Substitutions in a minibinder for a DUF6314 protein

The starting design is a 64-residue minibinder that lays its second helix and third strand against a DUF6314 domain-containing protein from Rhodobacterales.

Target: MLSLAEFTGRWSLSREIADRLGGSGRFDGAAVFSPSPDGLLYEEEGSLTLARGGAFAAQRSYDWRDEGGTVAVHFADGAFFHRFALSERPEAAHFCAPDQYDVAYDFSAWPDWTSRWTVRGPRKDYEMTSRYRRAD

Starting design: MKKREVILYVNGKEIVIDSDTDDDEARKILKEALKGDDEERIEALLIAINLFSPFSIVAELEDD

In silico complex, binder last:
Amino acid sequence: MLSLAEFTGRWSLSREIADRLGGSGRFDGAAVFSPSPDGLLYEEEGSLTLARGGAFAAQRSYDWRDEGGTVAVHFADGAFFHRFALSERPEAAHFCAPDQYDVAYDFSAWPDWTSRWTVRGPRKDYEMTSRYRRAD
Amino acid sequence: MKKREVILYVNGKEIVIDSDTDDDEARKILKEALKGDDEERIEALLIAINLFSPFSIVAELEDD
Repeated sequence: MLSLAEFTGRWSLSREIADRLGGSGRFDGAAVFSPSPDGLLYEEEGSLTLARGGAFAAQRSYDWRDEGGTVAVHFADGAFFHRFALSERPEAAHFCAPDQYDVAYDFSAWPDWTSRWTVRGPRKDYEMTSRYRRAD
Repeated sequence: MKKREVILYVNGKEIVIDSDTDDDEARKILKEALKGDDEERIEALLIAINLFSPFSIVAELEDD
């Protein structure tokens, strides 16, 4: 059974962005999970390259809180984002009006794993597939 | 929904845009901050902001 502690460490991160509204591209970098009071601090950093042109360095973080068989993900300010089970292919959702964010994780090829976010709204129509491979 | 900030670094300037700012307003903010830049650069910045909110730090890399 997969536990949150098994995520600890550094991951190679590659992300494909398929955007029907013109923002397709890729993000390449790393993600690091490090100990926090309630679980793990998730930090990612890397480079976004848009198919239309433009390159950006970007970083963000989340708090992954351990709830036993589930993980509660919170934004940097402590607000709730989404929650998922530590099962083979968990799914979750977050509504940030007017946009709907849906995620599907795939842990079936652990330690390689993926997340796939689908985002739909009046001005958003994209999918992000992130592939994580252990790097340490 | 809670306000989420995106911090953007362009031309050595720090630009803060709330993540719930609509595209028209964000475009106005960027056009004023980057007066004289072309529309394609403004569009790329808007796209980058939208892909990384909320609570992201985004910095444009210079073209070679």

The helix covers a nonpolar patch including target I17, L48 and F56, while the strand pairs with the target backbone from A55 to Q59. Between them, a binder loop carries F55 toward target F75. All structures and effects on binding here are computed, and none has been tested experimentally. Each trial makes substitutions in the incumbent, the best binder so far.

Trial 1. What do E43D in the helix and A59K in the strand do? Prediction: binding is essentially unchanged. D43 gains a salt bridge to target R52, and K59 keeps alanine's backbone hydrogen bond to target A57. The starting design stays.

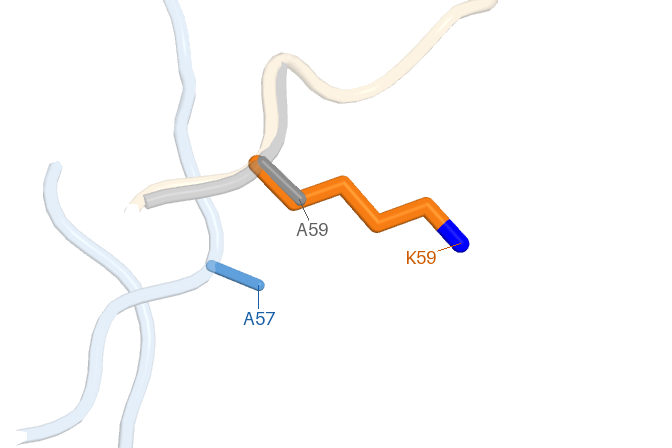
A59K beside target A57, with the old side chain gray, the new one orange and the target blue. Dashes in these pictures mark polar contacts in a single prediction; the text follows the consensus of the predictions, so the two can differ.

Trial 2. Does I7T, in the first strand, matter? Prediction: binding stays about the same, and the substitution is dropped. Neither side chain makes steady contact with the target.

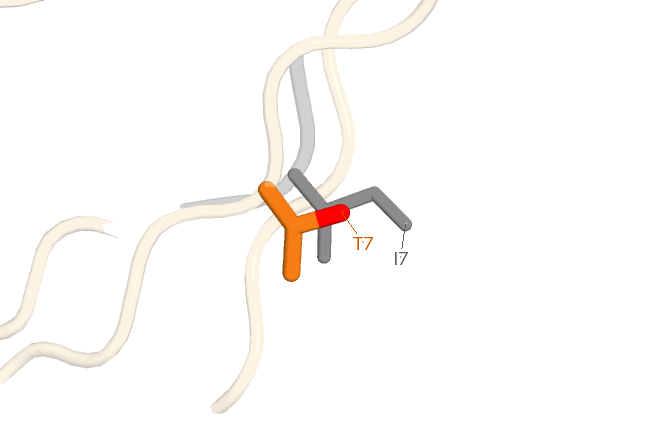
I7T, with no target residue close enough to draw.

Trial 3. What about I47Y in the helix with F55I in the loop? Prediction: the pair weakens binding. I47 originally touches target G23, L50 and R52, and F55 touches target F75, A76 and D77. The variant cannot be placed reliably, so its contacts offer no explanation.

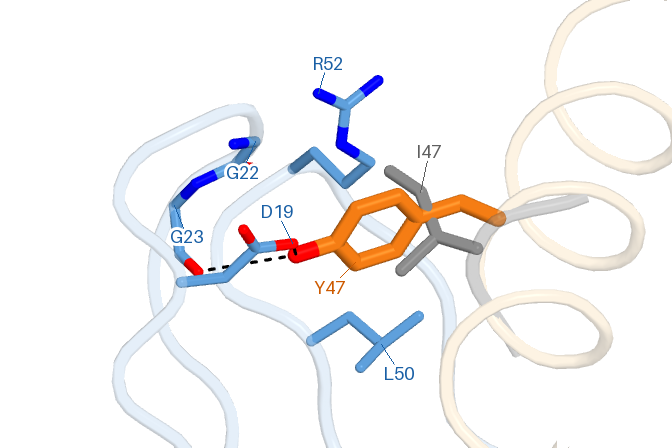
I47Y among target D19, G22, G23, L50 and R52.

Trial 4. How do D24E in the first helix and I57F in the pairing strand fare? Prediction: binding is little changed, so neither is kept. E24 loses the salt bridge to target R123, while F57 preserves both backbone pairing and packing with target Q59.

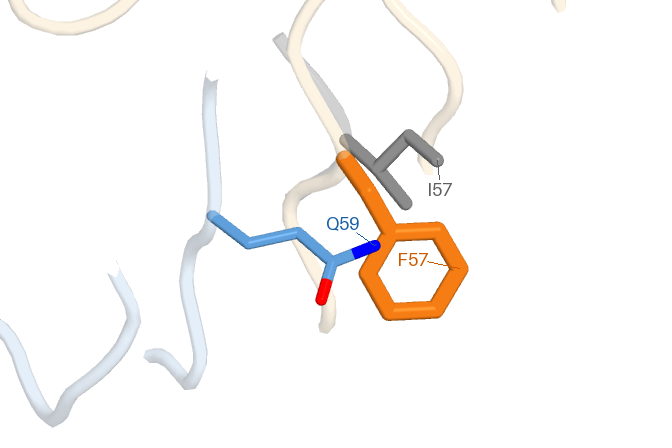
I57F beside target Q59.

Trial 5. What follows from A44S in the second helix with I57V? Prediction: the complex is stabilized, and this becomes the incumbent. Serine's hydroxyl allows a hydrogen bond to the backbone of target G53, replacing alanine's contact with target F56. V57 leaves target Q59 for R60. Either substitution could be responsible.

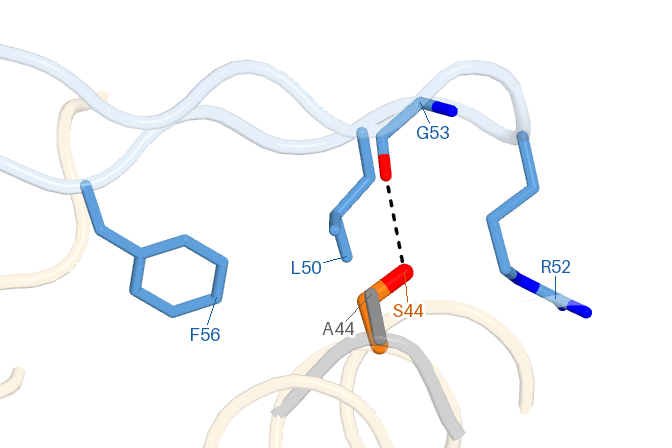
A44S near target L50, R52, G53 and F56.

Trial 6. What if E43Q removes a charge from that helix? Prediction: binding is effectively unchanged, and E43 stays. Glutamine rests against target R52, which glutamate only grazes, without evident benefit.

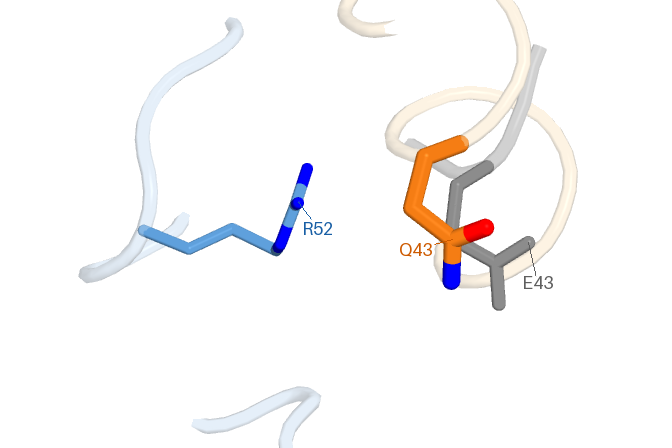
E43Q beside target R52.

Trial 7. And if L45A shortens a nearby side chain? Prediction: a much stronger binder is expected, and it becomes the incumbent. Alanine nearly gives up leucine's contact with target F56, while binder L8 now reaches that ring. Removing bulk may let the binder settle around F56, even though binder S53 loses backbone hydrogen bonds.

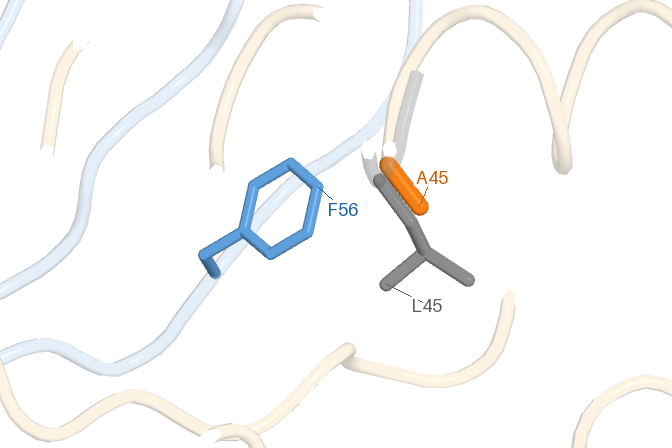
L45A beside target F56.

Trial 8. What comes of L51T in the helix with E60W in the strand? Prediction: binding is greatly reduced. L51 contacts target I17, Y126 and M128, whereas the smaller, polar threonine retains only I17. Position 60, by now the backbone partner of target A57, keeps that bond. Lost leucine packing is the likelier cause, though it is not isolated.

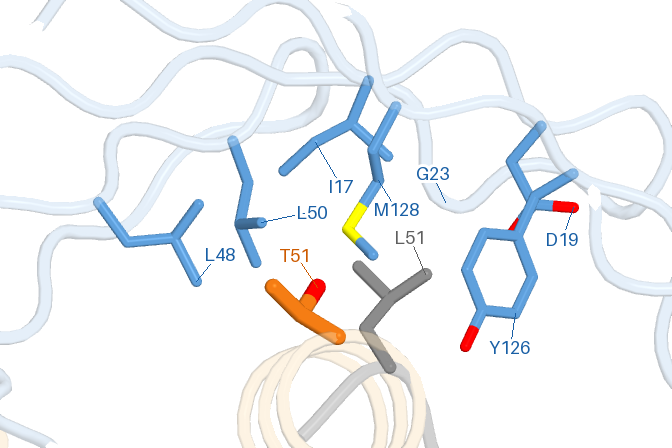
L51T among target residues including I17, Y126 and M128.

Trial 9. How does the strand take V57L with E60K? Prediction: the complex is strongly destabilized. Valine lies against target R60, but leucine only brushes that stretch, and binder F52 loses target A58. K60 retains the backbone bond to target A57 while reversing the charge. Shape, charge or both may matter.

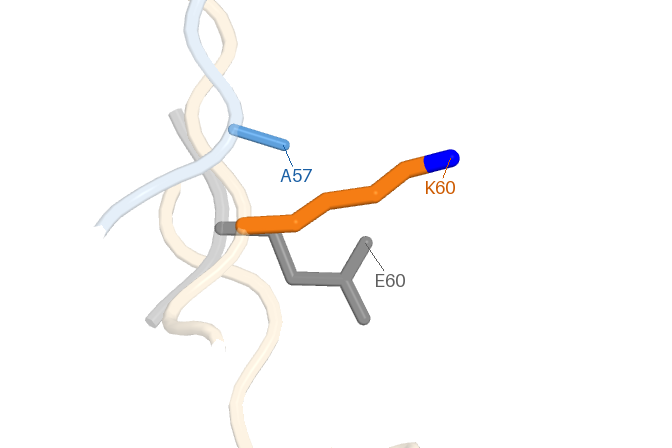
E60K beside target A57.

Trial 10. What happens with A48L and N50E, both in the helix? Prediction: binding is far weaker. The new leucine still touches target F56, but E50 loses asparagine's hydrogen bond to the backbone of target R123. Binder L51 also loses target M128, suggesting that added bulk or charge disturbs the helix's seating.

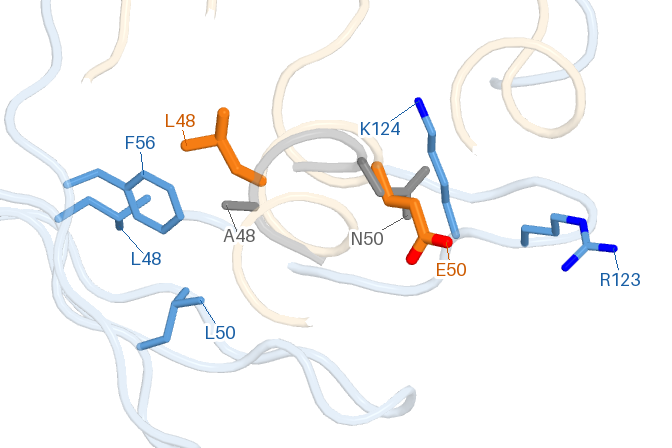
N50E and A48L near target L48, L50, F56, R123 and K124.

Trial 11. What do A59W in the strand and E62F just beyond it bring? Prediction: a much weaker binder is expected. The binder shifts, with position 59 moving from packing against target A58 to backbone pairing with A57. F62 loses glutamate's hold on target A55, F56 and A57.

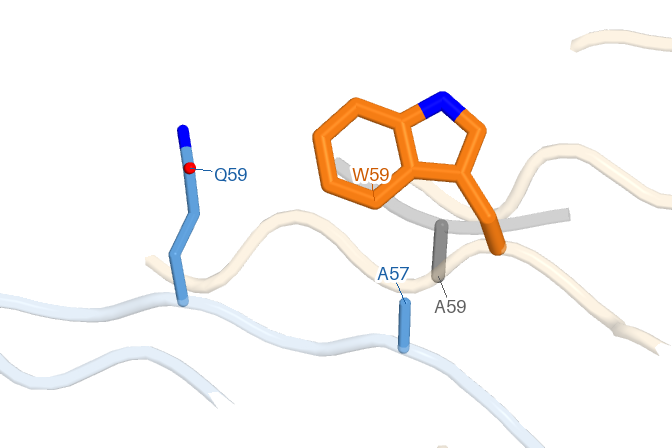
A59W near target A57 and Q59, with the old binder laid onto the new pose.

Trial 12. What does A59Y do alone? Prediction: it greatly destabilizes the complex. Again the binder shifts, position 59 trades target A58 for A57, and binder L8 leaves target F56. A large ring here seems incompatible with the incumbent's strand alignment. Lysine's tolerance in trial 1 comes in the earlier alignment, already paired with target A57.

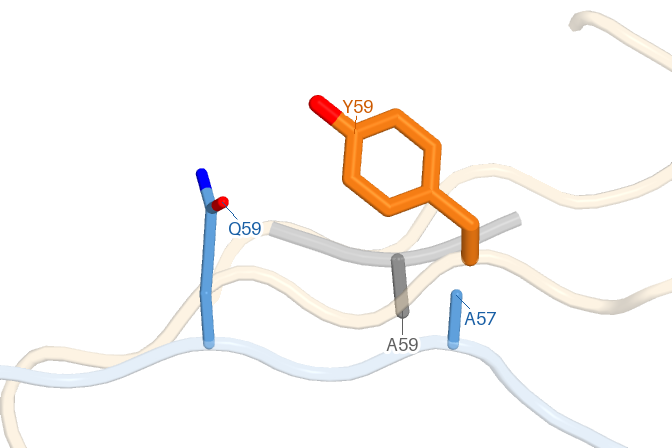
A59Y near target A57 and Q59, with the old binder laid onto the new pose.

Trial 13. How about V58T in the strand with E62L? Prediction: binding is improved, and both enter the incumbent. Threonine, branched like valine, keeps the pairing with target Q59. L62 loses target A57 but retains the backbone bond to A55 and packing against A55 and F56. Leucine may suit that nonpolar surface better than glutamate, although the substitutions are not tested separately.

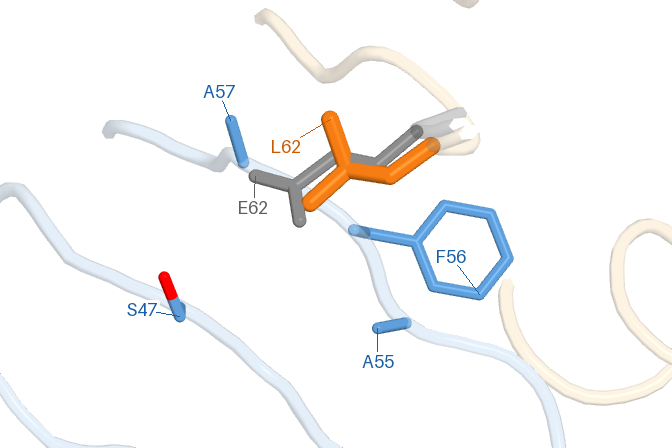
E62L near target S47, A55, F56 and A57.

Trial 14. What is the effect of N50Y in the helix with L61Y in the strand? Prediction: binding is reduced. N50 now barely reaches the target, whereas Y50 hydrogen-bonds to target D19 and the D125 backbone and lies against K124 and Y126. Y61 keeps leucine's contact with target F56. Losses elsewhere, including binder R4's salt bridge to target D77, may outweigh these gains.

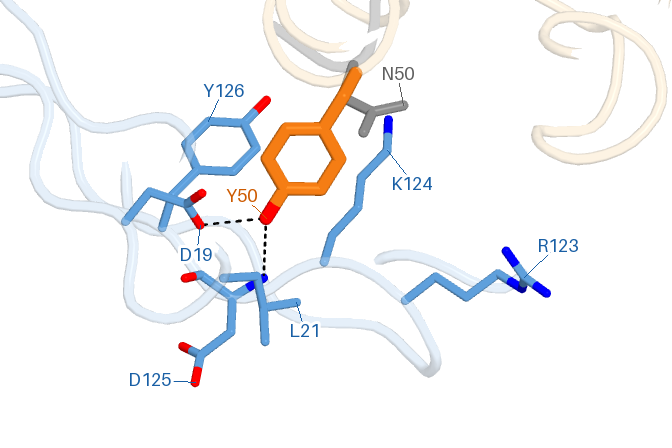
N50Y among target residues including D19, K124, D125 and Y126.

Trial 15. What if L61Y comes instead with S56P in the loop? Prediction: binding is about unchanged, so the incumbent stands. Proline meets target F75 where serine only skims the surface, and Y61 again touches target F56. Together, both appear tolerated.

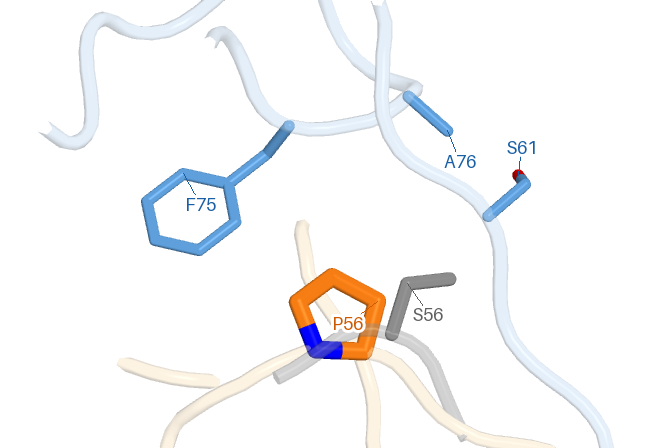
S56P near target S61, F75 and A76.

Trial 16. And S56P together with its neighbor F55T? Prediction: this pair sharply weakens binding. F55 nestles among target R60, Y62, F75, F81 and Y101. Threonine adds a hydrogen bond to Y62 but keeps only R60 and Y62 as packing partners. Since proline is tolerated in trial 15, losing the ring from this aromatic pocket is the probable cause.

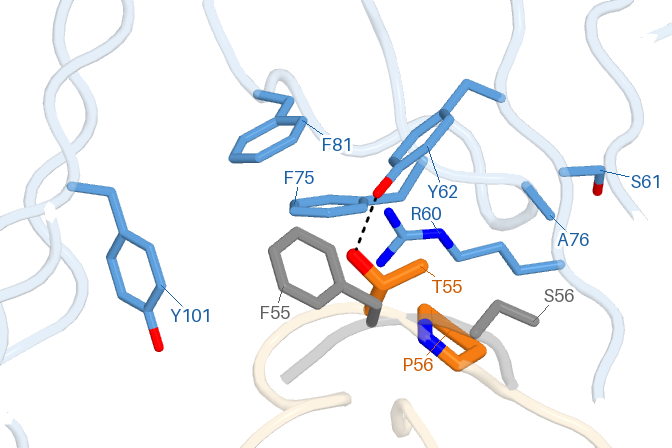
F55T and S56P near target residues including R60, Y62, F75, F81 and Y101.

Trial 17. What does N50Y do by itself? Prediction: it destabilizes the complex. Tyrosine again replaces glancing contacts with hydrogen bonds to target D19 and D125, while binder R4 loses packing against target D77. The local gains do not explain the decline, but N50Y could account for trial 14.

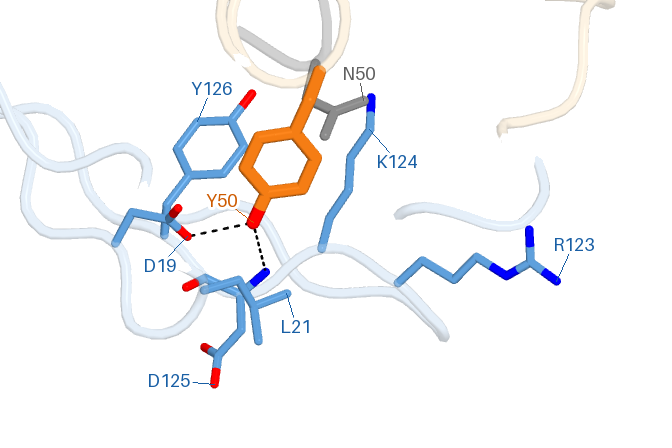
N50Y near target D19, L21, R123, K124, D125 and Y126.

Trial 18. How do N50F and A59G fare together? Prediction: binding is greatly reduced. F50 lies against target K124 and Y126 without tyrosine's hydrogen bonds, and G59 nearly loses alanine's contact with target A58. Glycine's flexibility may loosen the strand, compounding any cost of a ring at position 50.

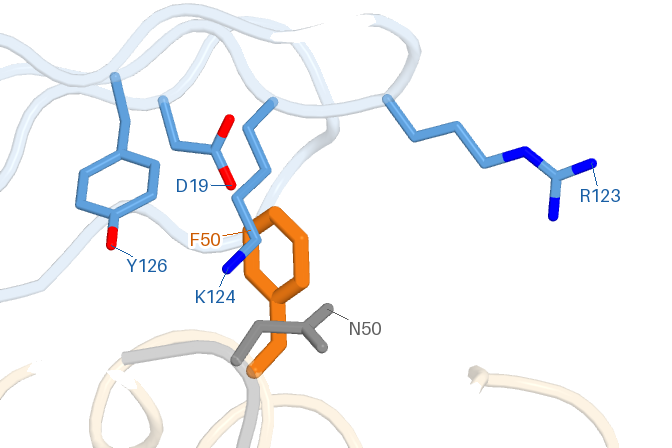
N50F near target D19, R123, K124 and Y126.

The best design is that of trial 13, carrying A44S, L45A, I57V, V58T and E62L. It is expected to be a far stronger binder than the start, and its interface is modeled with confidence.

Final design: MKKREVILYVNGKEIVIDSDTDDDEARKILKEALKGDDEERIESALIAINLFSPFSVTAELLDD

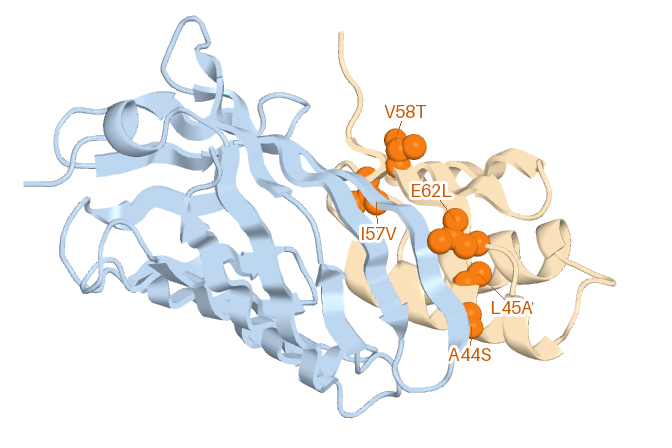
The final complex, with the target pale blue, the binder pale orange and side chains that differ from the start as orange spheres.

The predictions favor a binder that surrounds target F56 with nonpolar side chains, here L8, A48, F52, L61 and L62, while keeping position 45 small. They favor leucine at binder position 51 against target I17, Y126 and M128, and phenylalanine at 55 in the aromatic pocket, although both inferences rest on paired substitutions. Serine at 44, introduced with valine at 57, supplies a hydrogen bond to target G53. Binder T58, E60 and L62 anchor the strand through backbone bonds to target Q59, A57 and A55. In that alignment the predictions prefer alanine at 59, and they argue against large rings there or at 50, even when those rings add contacts.